Editing a nanobody against a TetR family transcriptional regulator

The target, a TetR family transcriptional regulator: MTRDAGRPLRADAQRNRDKILAAAVRVFTEEGLDAHFERIAREAGVGTGTLYRNFPTREALIEAAYRNEVARLCDAVPGLLAAMSPPEALRAWTRRFIDYATAKLGMADALRAVVSAGTNPYADSHKMIQAALSSLMDANTAAGTIRSDISPTDMFAALAGIALTSAKPEQREQAERLLDLTLDGLKAAPSRLPGN

The starting nanobody, numbered sequentially along its chain: QVQLVESGGGLVQPGGSLRLSCVDSRSLVRYLISNWYRQAPGKERELVAALIVLDRTLYADSVKGRFTISRDNAKNTVYLQMRDLKPEDTAVYYCNLENILLERDSPWGQGTQVTVSS

Co-folded model of the target and the binder:
């Protein structure tokens, strides 16, 4: 049994799991509830037996795929801040938010099946995304690159509004222009209404 | 505050048709998913049809091919066209709107009664 710094069997199993979840997002987005496990396995490069052993039910796979998308969005923050300036990291993250929202919309009918089965796939996702956004805004405020009078809650609502109105794939360039407009607004100086 | 008003229910013979309407006093544009549910006496509320902003639809197996969900954003109205009605379709029908991105739903309205007499 190989182990240690050499990248053990756990790393290989995790890569297989990641491939399965990415394929599941694509297939559920295209086929919805009618998504075929055989196609997911094929696109992931695994056998159908391997897929069923990892995800015994459709609901388990759907929930895991959604939670993986949330994790990918939220876990991106440290890497972005390490690789680029705070305003560049925030900008890059908002593009990933649109990707996340598109995947969530594409999986909407599949996610409803999970809710009907009694599982809440959305548990904590809103808090996690809000915390990720807050972390990015805090870094920008500390760097002096954005105004300090816009809450993460308001910014999240703005991002959700852009995703809602630009949900179709052909609207991606519009979504990006609206993100840029919003981000430019964060650079503006003027204060708003006082807190009381 | 969102206020939903369902209408168009009534008494109909088996095989008949009804068109239900759900009007939102504000605007449907803020919601990604439009739903119709129904609840028969003594039963839990069940999803009948859903319309997602990307024009995908979902129907309960018991109504596929007979019911059609649609919406008209200019009129702030969601429709449920019901054809070939059966006694088992007898229920109170409710609409509900979701913003899946913000995880918010509209409040429930009073519903509209559909009765299919045998």
């Amino acid at each position: 049994m190989t182990r240690d710094a050499g990248r053990p069997l756990r790393a290989d199993a995790q890569r297989n799991r990641d491939k399965i979840l990415a394929a599941a997002v694509r297939v559920f987005t295209e086929e919805g509830l009618d998504a075929h496990f055989e196609r997911i396995a094929r696109e992931a490069g695994v056998g159908t037996g391997t897929l069923y052993r990892n995800f015994p039910t459709r609901e388990a796979l759907i929930e895991a795929a959604y939670r993986n998308e949330v994790a990918r969005l939220c876990d991106a923050v440290p890497g972005l801040l390490a690789a680029m300036s705070p305003p560049e990291a925030l900008r890059a993250w908002t593009r990933r938010f649109i990707d996340y929202a598109t995947a969530k919309l594409g999986m909407a009918d599949a996610l409803r099946a999970v809710v009907s089965a009694g599982t809440n796939p959305y548990a904590d996702s809103h808090k996690m995304i809000q915390a990720a956004l807050s972390s990015l805004m805090d870094a920008n405020t500390a760097a002096g690159t954005i105004r300090s009078d816009i809450s993460p809650t308001d910014m999240f609502a703005a991002l959700a509004g852009i995703a809602l109105t630009s949900a179709k794939p052909e609207q991606r360039e519009q979504a990006e222009r609206l993100l840029d407009l919003t981000l430019d607004g964060l650079k503006a100086a003027p204060s708003r209404l006082p807190g009381n | 505050q969102v206020q939903l008003v369902e209408s168009g229910g009534g008494l109909v013979q088996p095989g008949g048709s009804l068109r239900l309407s759900c009007v939102d006093s504000r605007s449907l544009v803020r919601y990604l998913i439009s739903n119709w549910y129904r609840q028969a006496p003594g039963k839990e509320r069940e999803l009948v049809a859903a319309l997602i902003v990307l024009d995908r639809t979902l129907y309960a197996d018991s109504v596929k091919g007979r019911f059609t969900i649609s919406r008209d954003n200019a009129k702030n109205t969601v429709y449920l066209q019901m054809r070939d009605l059966k006694p088992e379709d007898t229920a109170v029908y409710y609409c509900n709107l979701e913003n899946i991105l913000l995880e918010r739903d509209s409040p429930w309205g009073q519903g509209t009664q559909v009765t299919v007499s045998s």

All structures and binding effects described here were computed rather than measured.

1. Per the model, R56→Y in the binder's CDR2 probably impaired recognition of the target. Neither the starting design nor the mutant could be placed reliably on the target, so no contact explained the result. The edit exchanged a flexible, positively charged side chain for a neutral aromatic one, and either the charge or the reach may have been missed. The starting design remained the current lead.

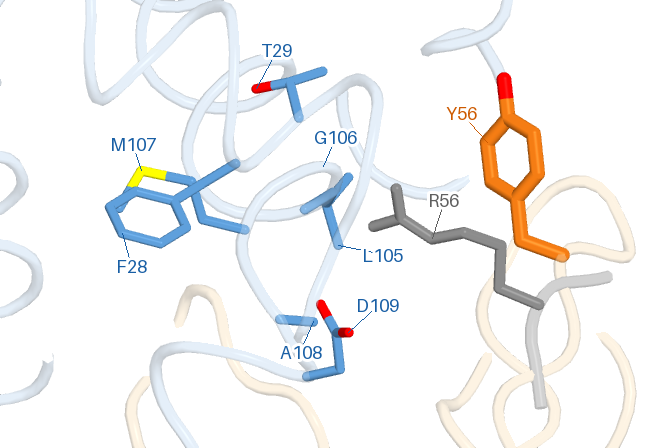
R56→Y, with the old side chain in gray, the new one in orange, and target residues including T29, G106 and D109 in blue. Dashes in these pictures mark polar contacts in a single prediction; a bond that most other predictions lack is treated as absent in the text.

2. The CDR2 edit L54→Y, when placed in the current lead, seemed inconsequential for predicted binding. The binder's position was uncertain with either residue, and the larger, more polar ring brought no evident benefit or cost. L54 was retained.

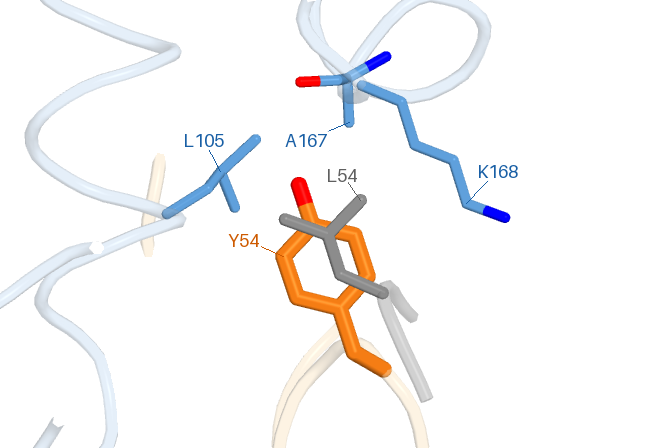
L54→Y beside target residues L105, A167 and K168.

3. With Y31→K in CDR1 and R56→H in CDR2, the modelled interaction lost strength against the current lead. Again there was no dependable binding geometry to interpret. Histidine is shorter than arginine and mostly uncharged, so the result fitted a preference for arginine at position 56, but losing the ring of Y31 could also have been responsible. Neither edit was kept.

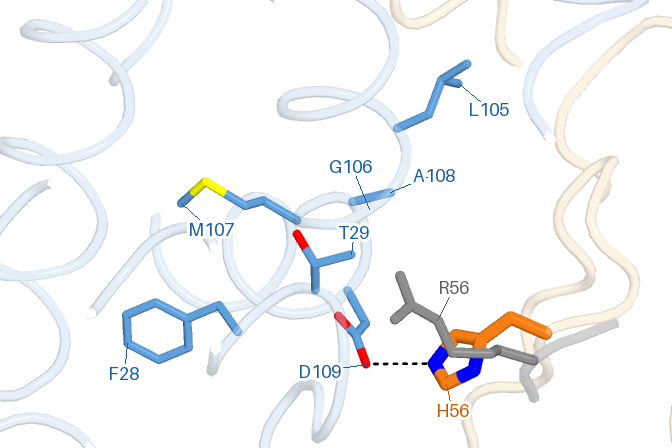
R56→H with target residues including F28, T29, G106 and D109.

4. Carrying L58→F in CDR2, the binder was improved in predicted binding relative to the current lead. Where the leucine design had no well-defined placement, the mutant settled with F58 against target L33 and the helical target residues R112, A113 and S116. A broad, flat ring can cover small side chains such as alanine and serine while lying along an arginine, which may have helped seat the binder. This mutant became the current lead.

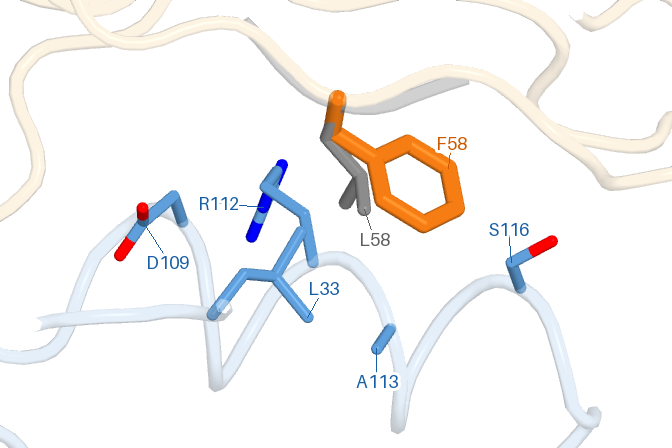
L58→F, with the old binder laid onto the new pose, near target residues L33, R112, A113 and S116.

5. Grafting L101→P onto CDR3 of the current lead greatly loosened its computed grip on the target. The leucine had rested on a nonpolar patch formed by target A101, A160 and L164, whereas the proline mutant had no clear placement. Proline reaches less far, restricts the backbone and lacks an amide hydrogen, so it may have both uncovered the patch and distorted the loop. The edit was discarded.

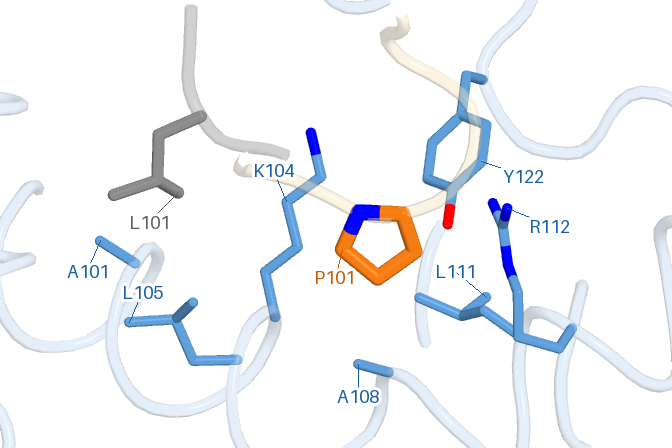
L101→P, with the mutant laid onto the earlier design's pose, near target residues including A101, K104, L105 and A108.

6. According to the model, I52→V in CDR2 probably impaired recognition of the target severely. The isoleucine had lain against target A108 and D109, and with valine the complex could no longer be predicted with confidence. Valine is just one carbon smaller, which suggested that this site was sensitive to small changes, although the contacts did not reveal why. The current lead was unchanged.

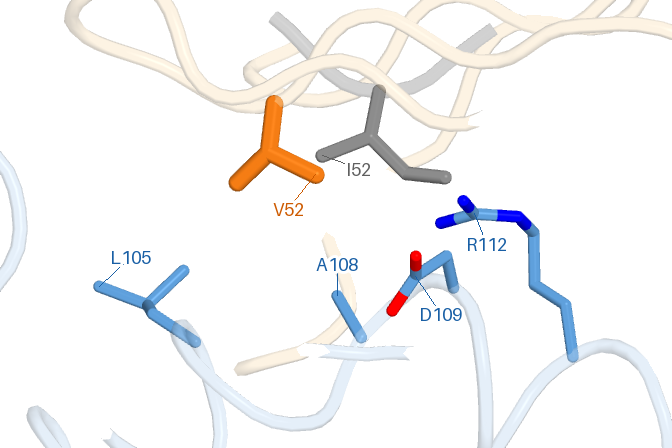
I52→V beside target residues L105, A108, D109 and R112.

7. Placed together in the current lead, N35→G in CDR1 and E103→S in CDR3 seemed highly unfavorable to predicted binding. Binder N35 had only grazed target R112, while binder E103 had leaned on target H126. The mutant had no reliable binding mode. Glycine may have loosened the backbone, and serine lacks the reach and charge of glutamate, but these effects could not be separated. Both edits were dropped.

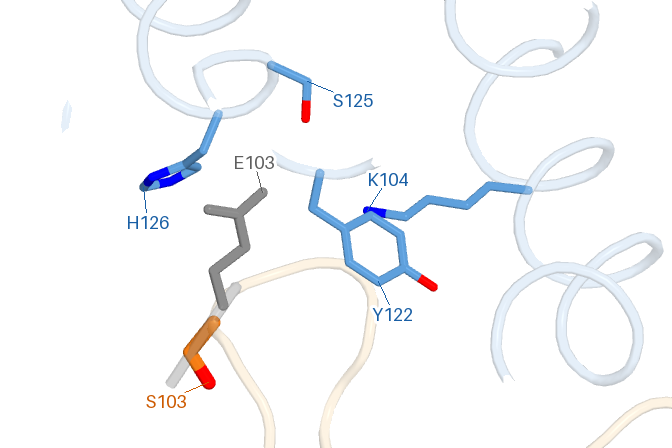
E103→S beside target residues K104, Y122, S125 and H126.

8. The mutant bearing L101→V and S106→T, both in CDR3, gained predicted binding strength over the current lead. Valine met target A101, A160 and L164 just as leucine had, while neither residue at binder position 106 made a lasting contact. Elsewhere, binder Y31 gained contact with target T165 and binder E103 with target Y122, while binder L32 left target L164 and binder F58 left target L33. The binder may have shifted around the more compact valine, but neither edit could be credited alone. Both were carried forward in the current lead.

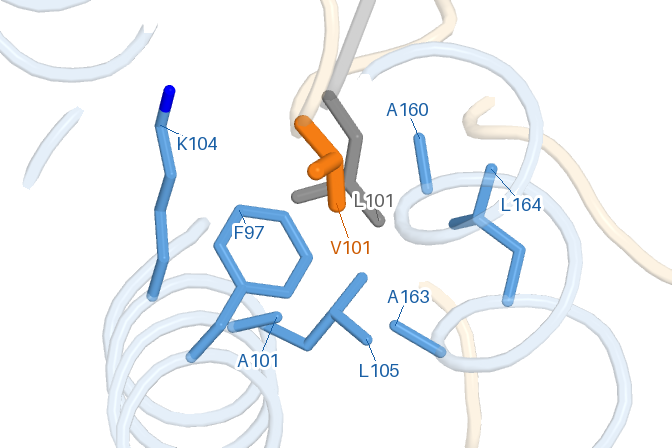
L101→V among target residues including F97, A101, A160 and L164.

9. Carrying I52→V in CDR2 and I100→T in CDR3, the binder was greatly impaired in computed binding relative to the current lead. Binder I100 had formed a backbone hydrogen bond to target K104 and nestled among target K104, L105, A108 and Y122. The mutant could not be positioned with confidence. A small polar threonine probably suited that largely nonpolar site poorly, but I52→V had already been damaging in an earlier lead and might have accounted for the loss. Neither edit was retained.

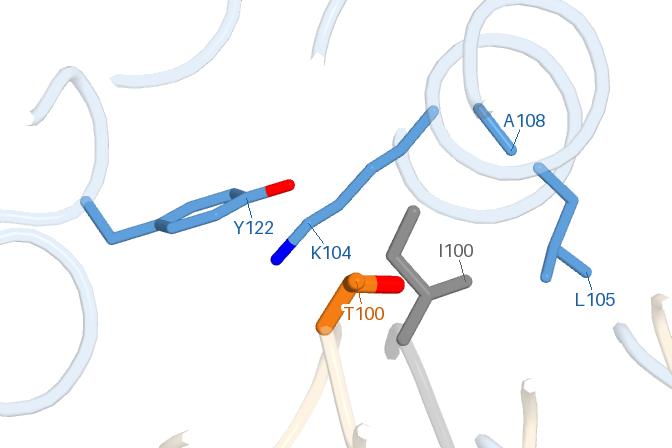
I100→T among target residues K104, L105, A108 and Y122.

10. Grafting R56→A onto CDR2 of the current lead sharply loosened its predicted grip. The arginine had hydrogen-bonded to the backbone of target T29 and G106, and had lain against target D109 in a salt bridge. The methyl side chain of alanine can supply neither hydrogen bonds nor charge, and the mutant lacked a settled position, suggesting that R56 served as an anchor. The arginine stayed.

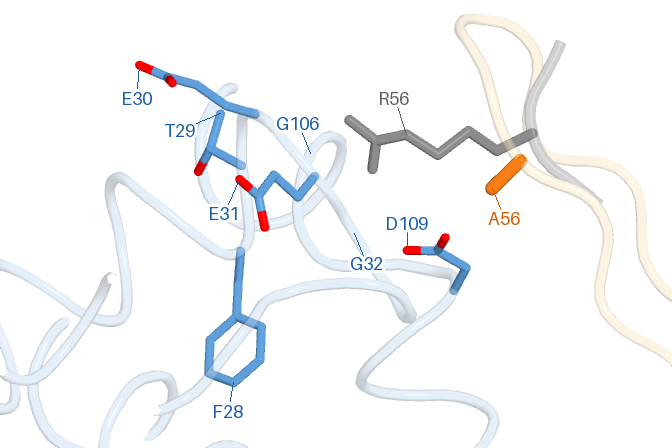
R56→A, with the mutant laid onto the earlier design's pose, near target residues including T29, E30, G106 and D109.

11. Per the model, L102→Y in CDR3 probably impaired recognition of the target by a wide margin. The leucine had covered target F156, A157 and A160 on a nonpolar helix face, while the tyrosine mutant yielded no trustworthy complex. In this particular lead, the loop may have been unable to accommodate a longer, rigid side chain with a polar tip. L102 was kept.

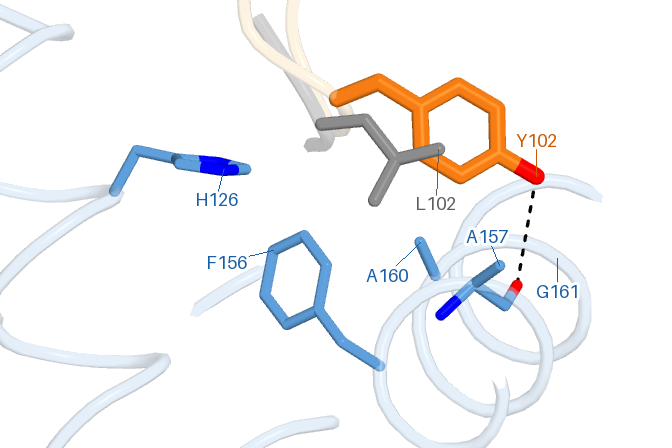
L102→Y beside target residues H126, F156, A157, A160 and G161.

12. The CDR2 edit I52→T, when placed in the current lead, seemed favorable to predicted binding. Threonine touched target A108 and D109 as isoleucine had, and the gain came even though binder R56 lost its salt bridge to target D109. Since the similarly sized valine had fared badly, albeit in other backgrounds, size alone was an unlikely explanation. A hydroxyl group may have been better suited to the polar surroundings of that aspartate, although no hydrogen bond from T52 appeared. The mutant became the current lead.

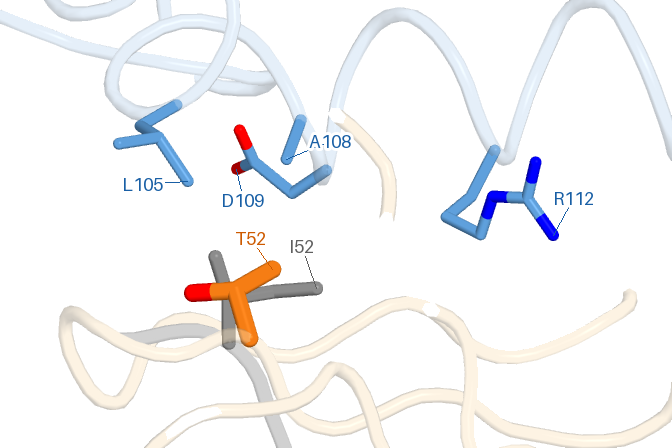
I52→T beside target residues L105, A108, D109 and R112.

13. With R56→A, now made alongside T52, the modelled interaction lost much of its strength against the current lead. Here the arginine had hydrogen-bonded to the backbone of target T29, E30 and G106 and rested on target G32 and D109. Alanine made no persistent contact, and binder E103 also lost its hydrogen bond to target H126. Because the salt bridge was already absent, the value of R56 probably lay largely in its reach and its bonds to the target backbone. The edit was rejected.

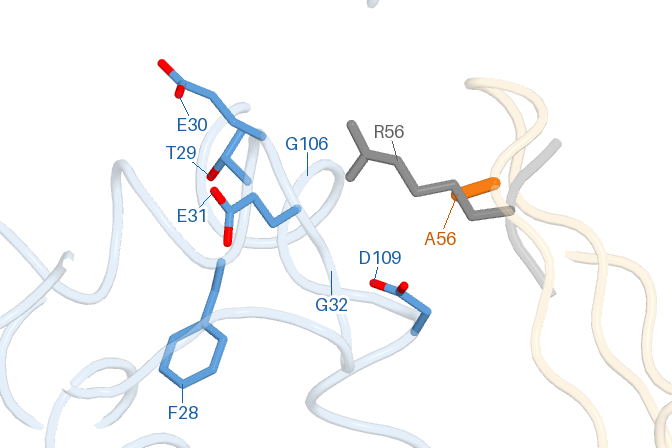
R56→A with target residues including T29, E30, G32, G106 and D109.

14. Carrying L102→Y, also now alongside T52, the binder was essentially unchanged in predicted binding relative to the current lead. Tyrosine kept the leucine's contacts with target F156 and A160 and also reached target H126, from which binder E103 lost both its hydrogen bond and its packing. Binder Y31 replaced binder V101 against target L164, and binder L54 met target K168. These gains and losses may have cancelled. The contrast with mutant 11 suggested that the cost of a CDR3 edit could depend on a residue in another loop. The current lead kept L102.

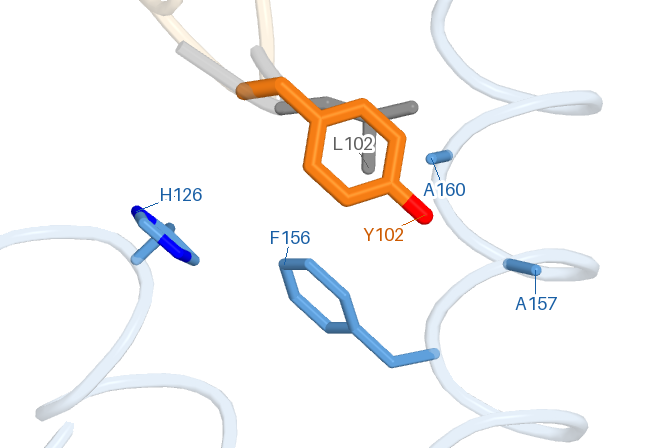
L102→Y beside target residues H126, F156, A157 and A160.

15. Grafting R104→T onto CDR3 of the current lead left its computed grip about the same. The arginine had merely brushed target T153, and threonine made no regular contact, as would fit a position at the rim of the interface. The hydrogen bond from binder E103 to target H126 again disappeared without evident cost, so it was probably dispensable. The edit was not adopted.

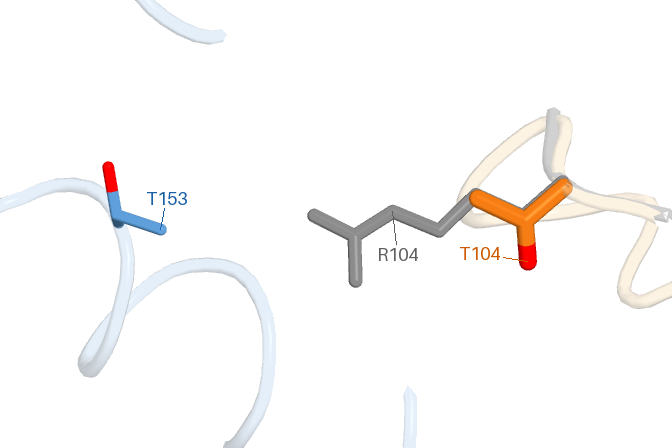
R104→T with target residue T153.

16. In the model, I100→V in CDR3 probably impaired recognition of the target severely. Valine preserved the backbone hydrogen bond to target K104 and the contacts with target K104, L105 and Y122, but no longer reached target A108. Binder R56 gained a contact with target E31, and binder E103 lost its hydrogen bond to target H126. As that bond had been lost harmlessly before, incomplete filling of the site around target A108 was the likelier cause. I100 was retained.

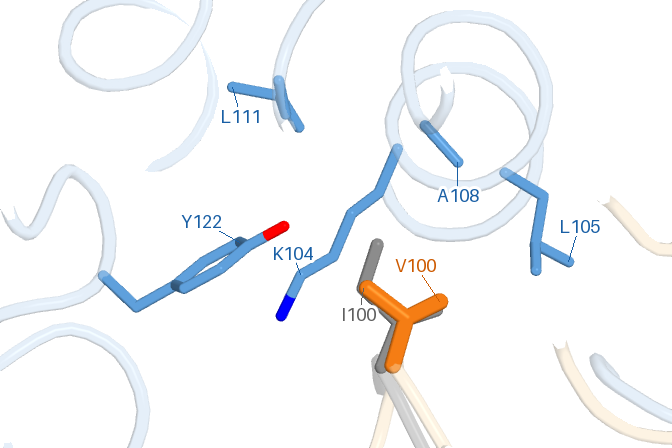
I100→V among target residues K104, L105, A108, L111 and Y122.

The best design overall was mutant 12, which carried I52→T, L58→F, L101→V and S106→T. It was predicted to bind far better than the starting nanobody, and its interface was modelled with moderate confidence.

Its sequence: QVQLVESGGGLVQPGGSLRLSCVDSRSLVRYLISNWYRQAPGKERELVAALTVLDRTFYADSVKGRFTISRDNAKNTVYLQMRDLKPEDTAVYYCNLENIVLERDTPWGQGTQVTVSS

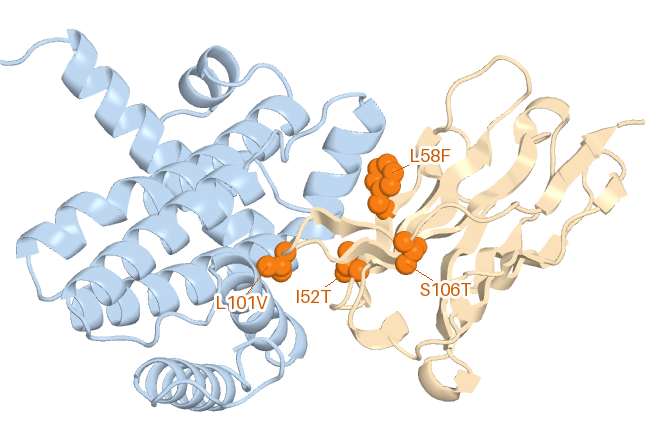
The whole final complex, with the target in pale blue, the binder in pale orange, and the side chains that differ from the start as orange spheres.

Against this target, the predictions favored a run of aliphatic CDR3 side chains fitted to largely helical surfaces. Binder position 100 preferred isoleucine, long enough to reach target A108 as well as K104, L105 and Y122. Position 101 accepted valine or leucine against target A101, A160 and L164, and leucine at 102 covered target F156 and A160. Acidic residues flanked this run. Binder E98, which was never edited, formed a salt bridge with target R112. Binder E103, never edited alone, formed one with target K104 and hydrogen-bonded to target Y66, S125 and H126.

In CDR2, the predictions favored arginine at 56 to bond with the target backbone at T29, E30 and G106, phenylalanine at 58 to lie across target R112, A113 and S116, and a small polar threonine at 52 beside target A108 and D109. They were indifferent to the edits tried at binder positions 54 and 104. They argued against replacing R56, shortening I100, or introducing proline at 101 or valine at 52, while tyrosine at 102 was at best neutral.